# Reading a nanobody interface with protein S100

The target, protein S100 from Acanthomorpha fishes (Acanthomorphata): MTELEKCMESLISTFHRYAEAGGDGNTLSKKELKKLLENELPSFLKAQNNPKLVDWMMKDLDLNKDDKLDFEEFLPLIVGLSLACEKCYVRTQKKGKK

The starting binder, a 119-residue nanobody: QVKLQESGGGLVQPGGSLRLSCASSVPIFDFYAMGWYRQAPGKQRELVAGILLLGKTGYADSVKGRFTISRDDAKNTVFLQMNSLTTEDTAVYYCNARGFDGLLYVEYWGQGTQVTVSS

Folding the sequences together gives this model.
């Protein structure tokens, strides 16, 4: 199994691991999303220093207003963060090149 | 500077249609979520329609089946097609976008466009 395949499996398995804690294994409650972010993305939460951030993101992503996120609703958050981090990575690489 | 600019508002008769546009000064792919909100006089601003980066959409119950949100990434624009309008749809409509600057959550609002439904 390649590194990229491992990353994809880890992302999916991480989502479902936290979704299972809430019952059905296919959706995240707000409480489960908070735990996922605290345990798996602590640097992201620390950078915000905002106790309401999870509430705001849950409201942004929960388009059907059932107070749960399926994987399709969760994934845009990961893509958004990845794009933002990639921009920072590119900027740092330009600073470090000669 | 990120700027969102709404257009397409105006006066329309009940049963009519309008199409609102929200043009972004940056690629809309930069935002994980965008949406339209509205605020009628004396009321709180409410979500009308939302669209996520990968295309999933959601609607307020009061507009479901009548309004359609869509995105055109090539034009950096989000649209709201509003059909079968009633006087209850009269409000200022605001475009909203949510994303990240590095690890920081950021939110942007347009200035709003007036929609008036009356005879």
């Amino acid at each position: 199994m390649t590194e990229l395949e491992k990353c994809m499996e880890s992302l999916i398995s991480t989502f479902h691991r936290y979704a299972e804690a809430g019952g059905d294994g296919n959706t995240l409650s707000k409480k489960e999303l908070k735990k996922l972010l605290e345990n798996e993305l602590p640097s992201f939460l620390k950078a915000q220093n905002n106790p309401k951030l999870v509430d705001w993101m849950m409201k942004d992503l929960d388009l059907n207003k059932d107070d749960k996120l399926d994987f399709e609703e969760f994934l845009p958050l990961i893509v958004g963060l990845s794009l933002a981090c990639e921009k920072c990575y590119v900027r740092t690489q330009k600073k470090g090149k000669k | 500077q990120v700027k969102l600019q709404e257009s397409g508002g105006g006066l329309v008769q009940p049963g009519g249609s309008l199409r609102l546009s929200c043009a972004s000064s940056v690629p809309i792919f930069d935002f994980y979520a965008m949406g339209w909100y509205r605020q009628a006089p004396g009321k709180q601003r409410e979500l009308v329609a939302g669209i996520l980066l990968l295309g999933k959409t959601g609607y307020a119950d009061s507009v479901k089946g009548r309004f359609t949100i869509s995105r055109d990434d090539a034009k950096n624009t989000v649209f709201l097609q509003m059909n079968s309008l009633t006087t209850e749809d009269t409000a200022v409509y605001y475009c909203n976008a949510r994303g990240f600057d590095g690890l920081l959550y950021v939110e942007y609002w347009g200035q709003g466009t007036q929609v008036t439904v009356s005879s």

The site is mostly helical. It includes target hydrophobic residues such as F44, M57, L61, P76, L77 and L81, and the acidic D60, E72 and E73, while target L63 and D70 lie in loops. All structures and effects on binding here are computed predictions, not measurements.

Numbering is sequential along each chain, not by an antibody scheme. Substitutions are always in the binder, and each mutant is compared with the parent, the best design so far.

## CDR3 and the approaches to target D60

L104K, in CDR3, is predicted to be tolerated, with no clear gain. The leucine only brushes target A47 and Q48, and lysine brushes just Q48, so there seems to be little to disturb. Binder Y32 loses its contact with target P76. The parent stays.

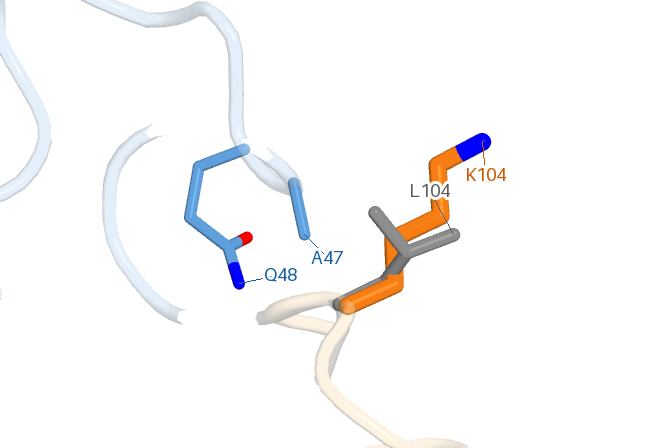
L104K near target A47 and Q48, with the old side chain gray, the new one orange and target residues blue. Here and below, any dashes link polar atoms that lie close in one sampled model; a bond that most other predictions lack is treated as absent in the text.

G50R, in CDR2, scores level with the parent and is not kept. Glycine just grazes target L63. Arginine lies against target L63 and D60, forms a salt bridge with D60 and hydrogen-bonds to the K59 backbone. The added contacts bring no benefit, perhaps because binder R98 already pairs with D60.

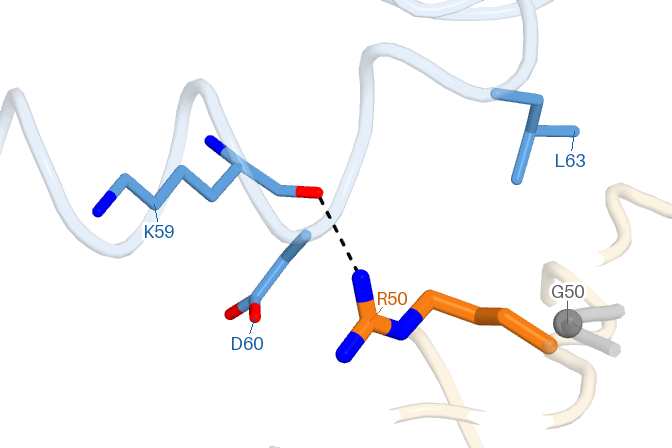
G50R with target K59, D60 and L63.

R98Y/L103N, both in CDR3, is predicted to be severely damaging. In the parent, R98 makes its salt bridge with target D60, while L103 rests on target F44 and A47 and has a backbone hydrogen bond to Q48. The mutant cannot be placed reliably on the target. It gives up both a charge and a hydrophobic side chain, and either loss could be responsible.

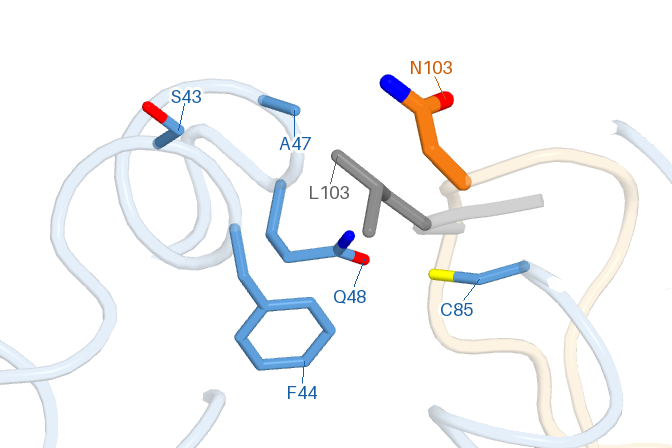
L103N with target S43, F44, A47, Q48 and C85.

## Around target L83 and Q48

F29M, in CDR1, scores above the parent and replaces it. Phenylalanine sits against target L83, whereas the more flexible methionine makes only glancing contact in this model. The contacts do not explain the gain.

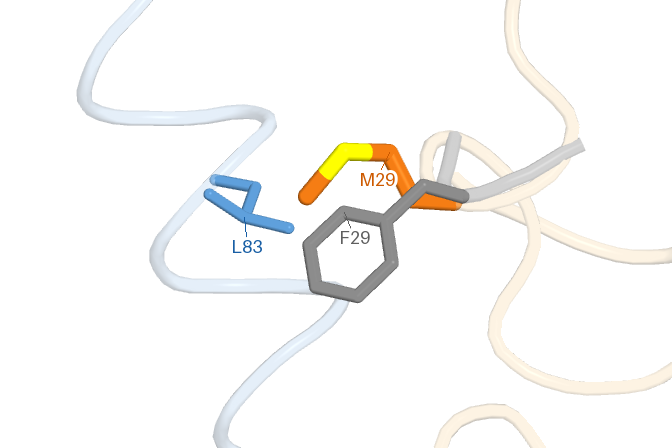
F29M beside target L83.

Y105R, in CDR3, is predicted to bind more tightly and becomes the new parent. Arginine keeps tyrosine's backbone hydrogen bond to target Q48 and its packing against target L53 and W56, but loses M57. The hydrogen bond to target D60 becomes a salt bridge, a plausible source of the gain.

Nearby binder residues shift too. Y32 trades target L77 for M57, and L103 gains target S43 while losing its backbone bond to Q48.

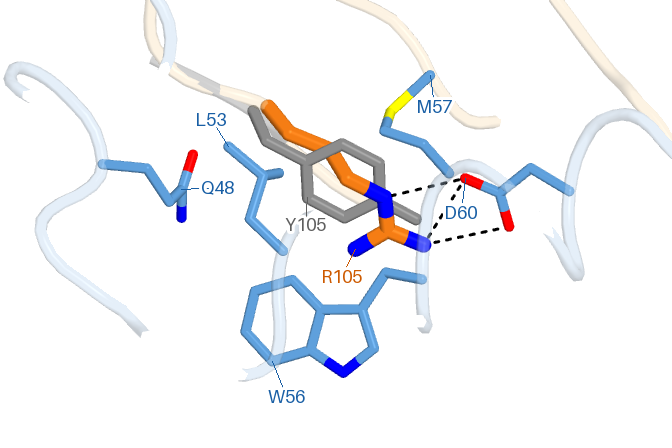
Y105R with target Q48, L53, W56, M57 and D60.

For R98K/L103S, predicted affinity is lower. Lysine preserves the salt bridge to target D60. Serine regains the backbone bond to target Q48 but gives up leucine's contacts with S43, F44 and A47, and binder F100 loses target M57. Lost hydrophobic contact is a reasonable suspect, although neither substitution is tested alone.

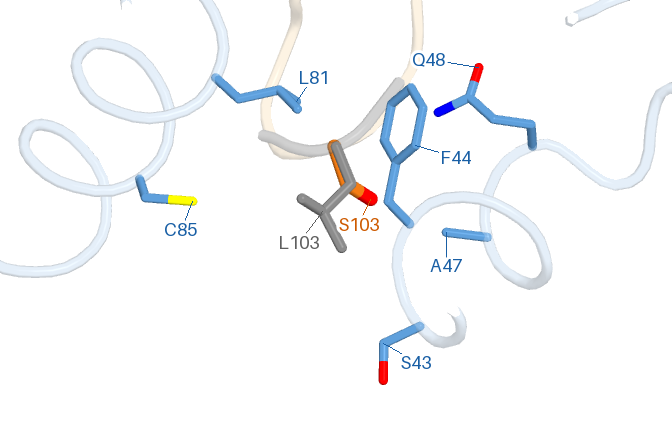
L103S with target S43, F44, A47, Q48, L81 and C85.

## The surface around target P76

L53F, in CDR2, scores below the parent. Leucine and phenylalanine both lean on target V79, so the larger ring finds no new partner. The contacts give no clear reason for the drop.

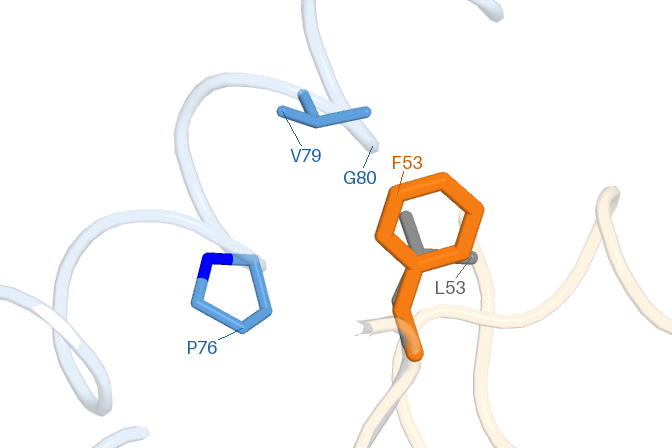
L53F with target P76, V79 and G80.

The predicted effect of Y32L, in CDR1, is strongly negative. Tyrosine spans target M57, D60, L61 and P76 and hydrogen-bonds to D60, while leucine retains only L61 and P76. This mixed surface appears to need both the ring's reach and its polar tip.

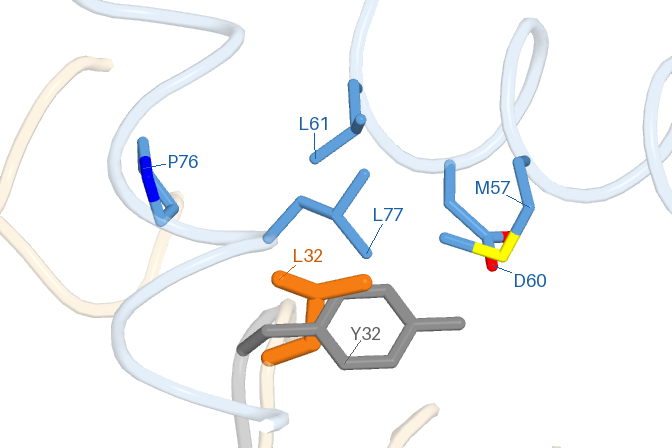
Y32L with target M57, D60, L61, P76 and L77.

L54F, in CDR2, leaves predicted affinity essentially unchanged and is not kept. The ring maintains leucine's contacts with target L75 and P76 and adds V79, while binder L53 gains target P76. There seems to be room for extra bulk here, but no reward for it.

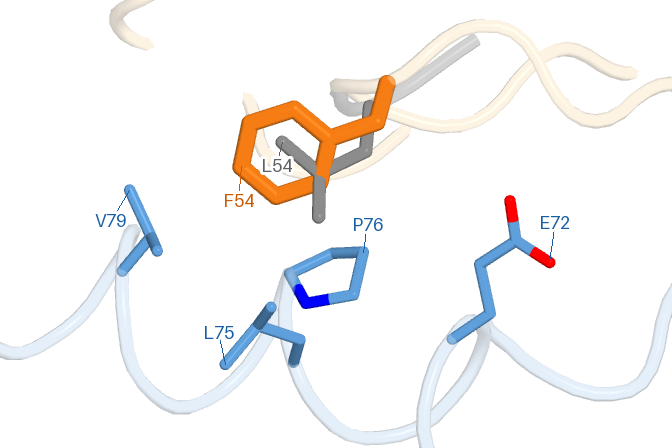
L54F with target E72, L75, P76 and V79.

L52F/F100L scores far below the parent. In the parent, CDR2's L52 nestles among target L61, L63, E73 and P76, and CDR3's F100 covers target F44, M57, L77, G80 and L81. The mutant's binding position is too uncertain to read contacts from. Crowding at 52, underfilling at 100 or both could be the cause.

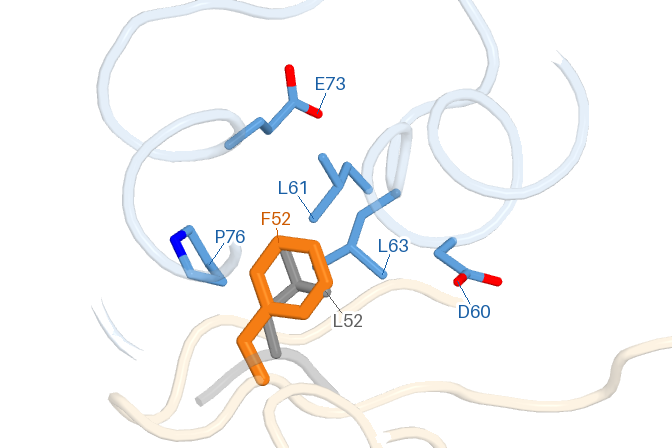
L52F with target D60, L61, L63, E73 and P76.

## Near target K87 and C88

D30N/G102R is predicted to be neutral, so the parent stands. In CDR1, the salt bridge from residue 30 to target K87 becomes a hydrogen bond. In CDR3, glycine skims target L81, A84 and C88, whereas arginine settles against C88. Both positions may be permissive, or the two effects may cancel.

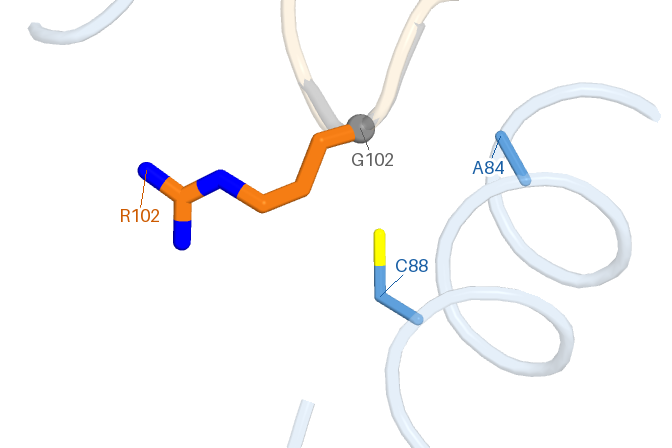
G102R beside target A84 and C88.

## The hydrophobic patches under CDR2 and CDR3

L52M is predicted to bind more weakly. Methionine still meets target L61, L63 and P76 but loses E73, and binder Y32 loses target L61. Leucine's compact, branched shape probably fits this spot better than a longer side chain.

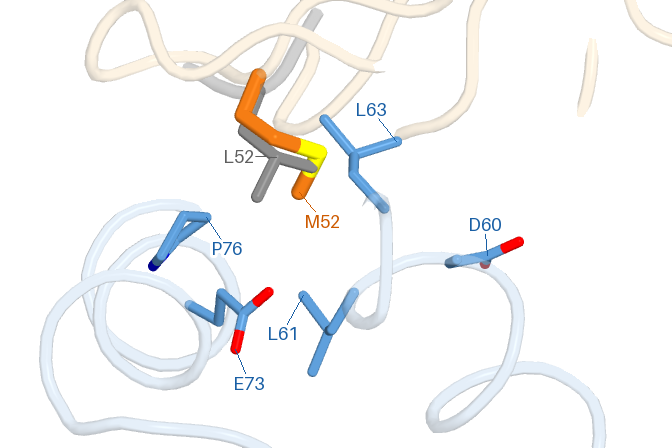
L52M with target D60, L61, L63, E73 and P76.

F100S/R105H is predicted to be highly damaging, and no dependable binding arrangement emerges. Serine removes the ring that covers the target's hydrophobic patch around F44 and L81. Histidine, shorter and mostly uncharged, is a poor stand-in for arginine opposite target D60. Their separate shares of the loss are unknown.

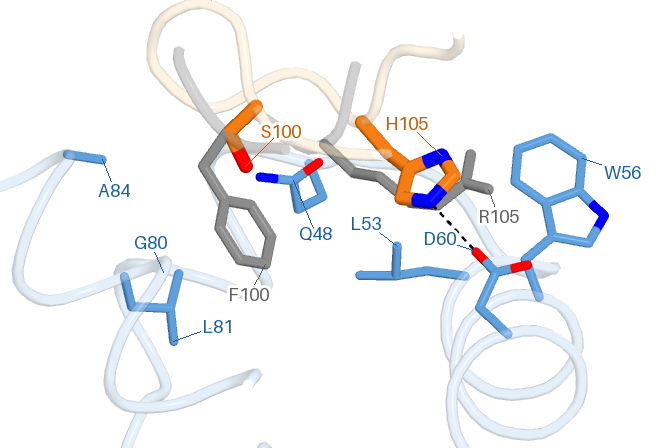
F100S/R105H with target Q48, L53, W56, D60, G80, L81 and A84.

With F100N alone, predicted affinity is much lower. Asparagine holds on to target L81 but loses F44, M57, L77 and G80, and a restored backbone bond from binder L103 to target Q48 does not compensate. This isolates position 100 and suggests that a small polar group cannot replace the ring on such a hydrophobic surface.

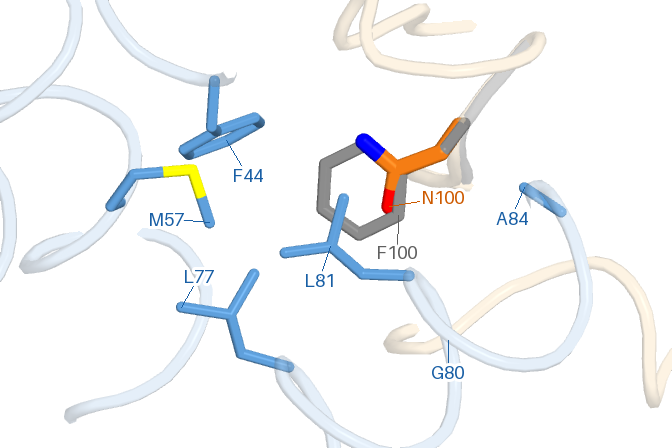
F100N with target F44, M57, L77, G80, L81 and A84.

## CDR3's flanks and the acidic patch

L104G scores below the parent. In this parent the leucine rests against target Q48, which glycine only grazes. Since lysine was tolerated earlier, having a side chain may matter more than its identity, possibly because glycine loosens the loop.

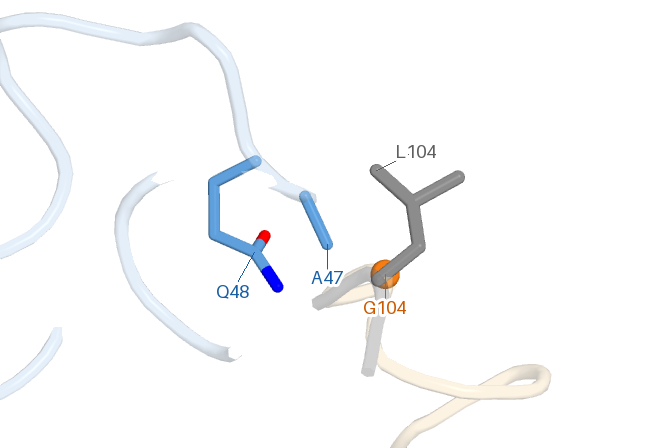
L104G near target A47 and Q48.

A33L/K56R is predicted to be advantageous, and both substitutions pass into the parent. In CDR1, alanine scarcely reaches target D60, while leucine contacts both D60 and L63. In CDR2, arginine keeps lysine's salt bridges to target D70 and E73 and adds one to E72, as its broad charged head allows. Meanwhile, binder Y32 loses target L61, and binder R98 loses packing against D60 but keeps its salt bridge. Either substitution, or both, could account for the gain.

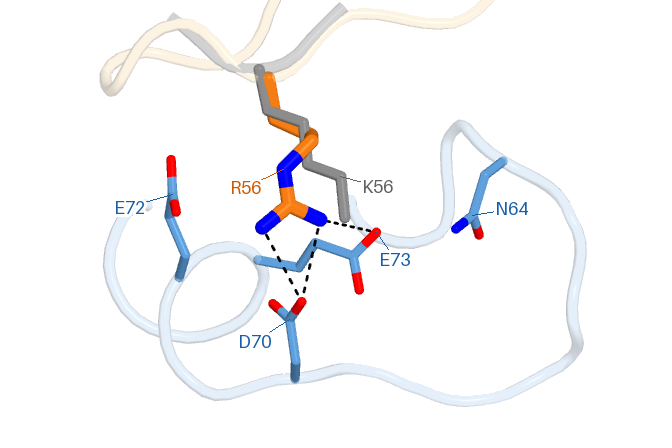
K56R with target N64, D70, E72 and E73.

For G102P, the predicted effect is negative. Proline presses against target A84 and C88, which glycine only skims, and binder R98 regains its packing with target D60. Arginine was tolerated here alongside D30N, so proline's restricted backbone is a likelier problem than size.

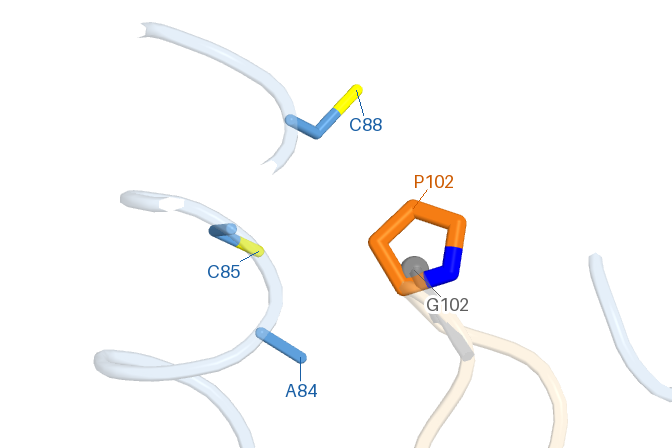
G102P with target A84, C85 and C88.

## What this target wants

The best design carries F29M/A33L/K56R/Y105R. It scores far above the starting nanobody, and its interface is modelled with confidence.

Its sequence: QVKLQESGGGLVQPGGSLRLSCASSVPIMDFYLMGWYRQAPGKQRELVAGILLLGRTGYADSVKGRFTISRDDAKNTVFLQMNSLTTEDTAVYYCNARGFDGLLRVEYWGQGTQVTVSS

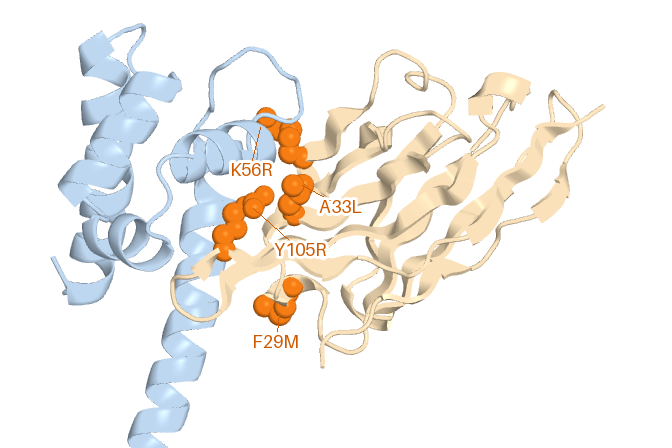
The final complex, with the target pale blue, the binder pale orange and side chains that differ from the start as orange spheres.

The predictions favor two aromatic anchors on the binder: F100 over the hydrophobic patch around target F44, L77 and L81, and Y32 reaching from target P76 to a hydrogen bond with D60. Around them, leucine is preferred at binder 52 and 53 and methionine at 29, while 54 accepts leucine or phenylalanine. Leucines at binder 33 and 103 also look useful, though that evidence comes only from double mutants.

They also favor positive charge facing the target's acidic residues. Binder R105 at target D60 has the clearest support. Binder R98 shares that partner, and binder R56, introduced together with L33, spans target D70, E72 and E73.

On these predictions, avoid shrinking either aromatic anchor, replacing the leucines at binder 52 and 53 with longer or bulkier residues, or putting proline at 102 or glycine at 104. Extra contacts alone are not enough, as G50R and L54F both add them with no predicted gain.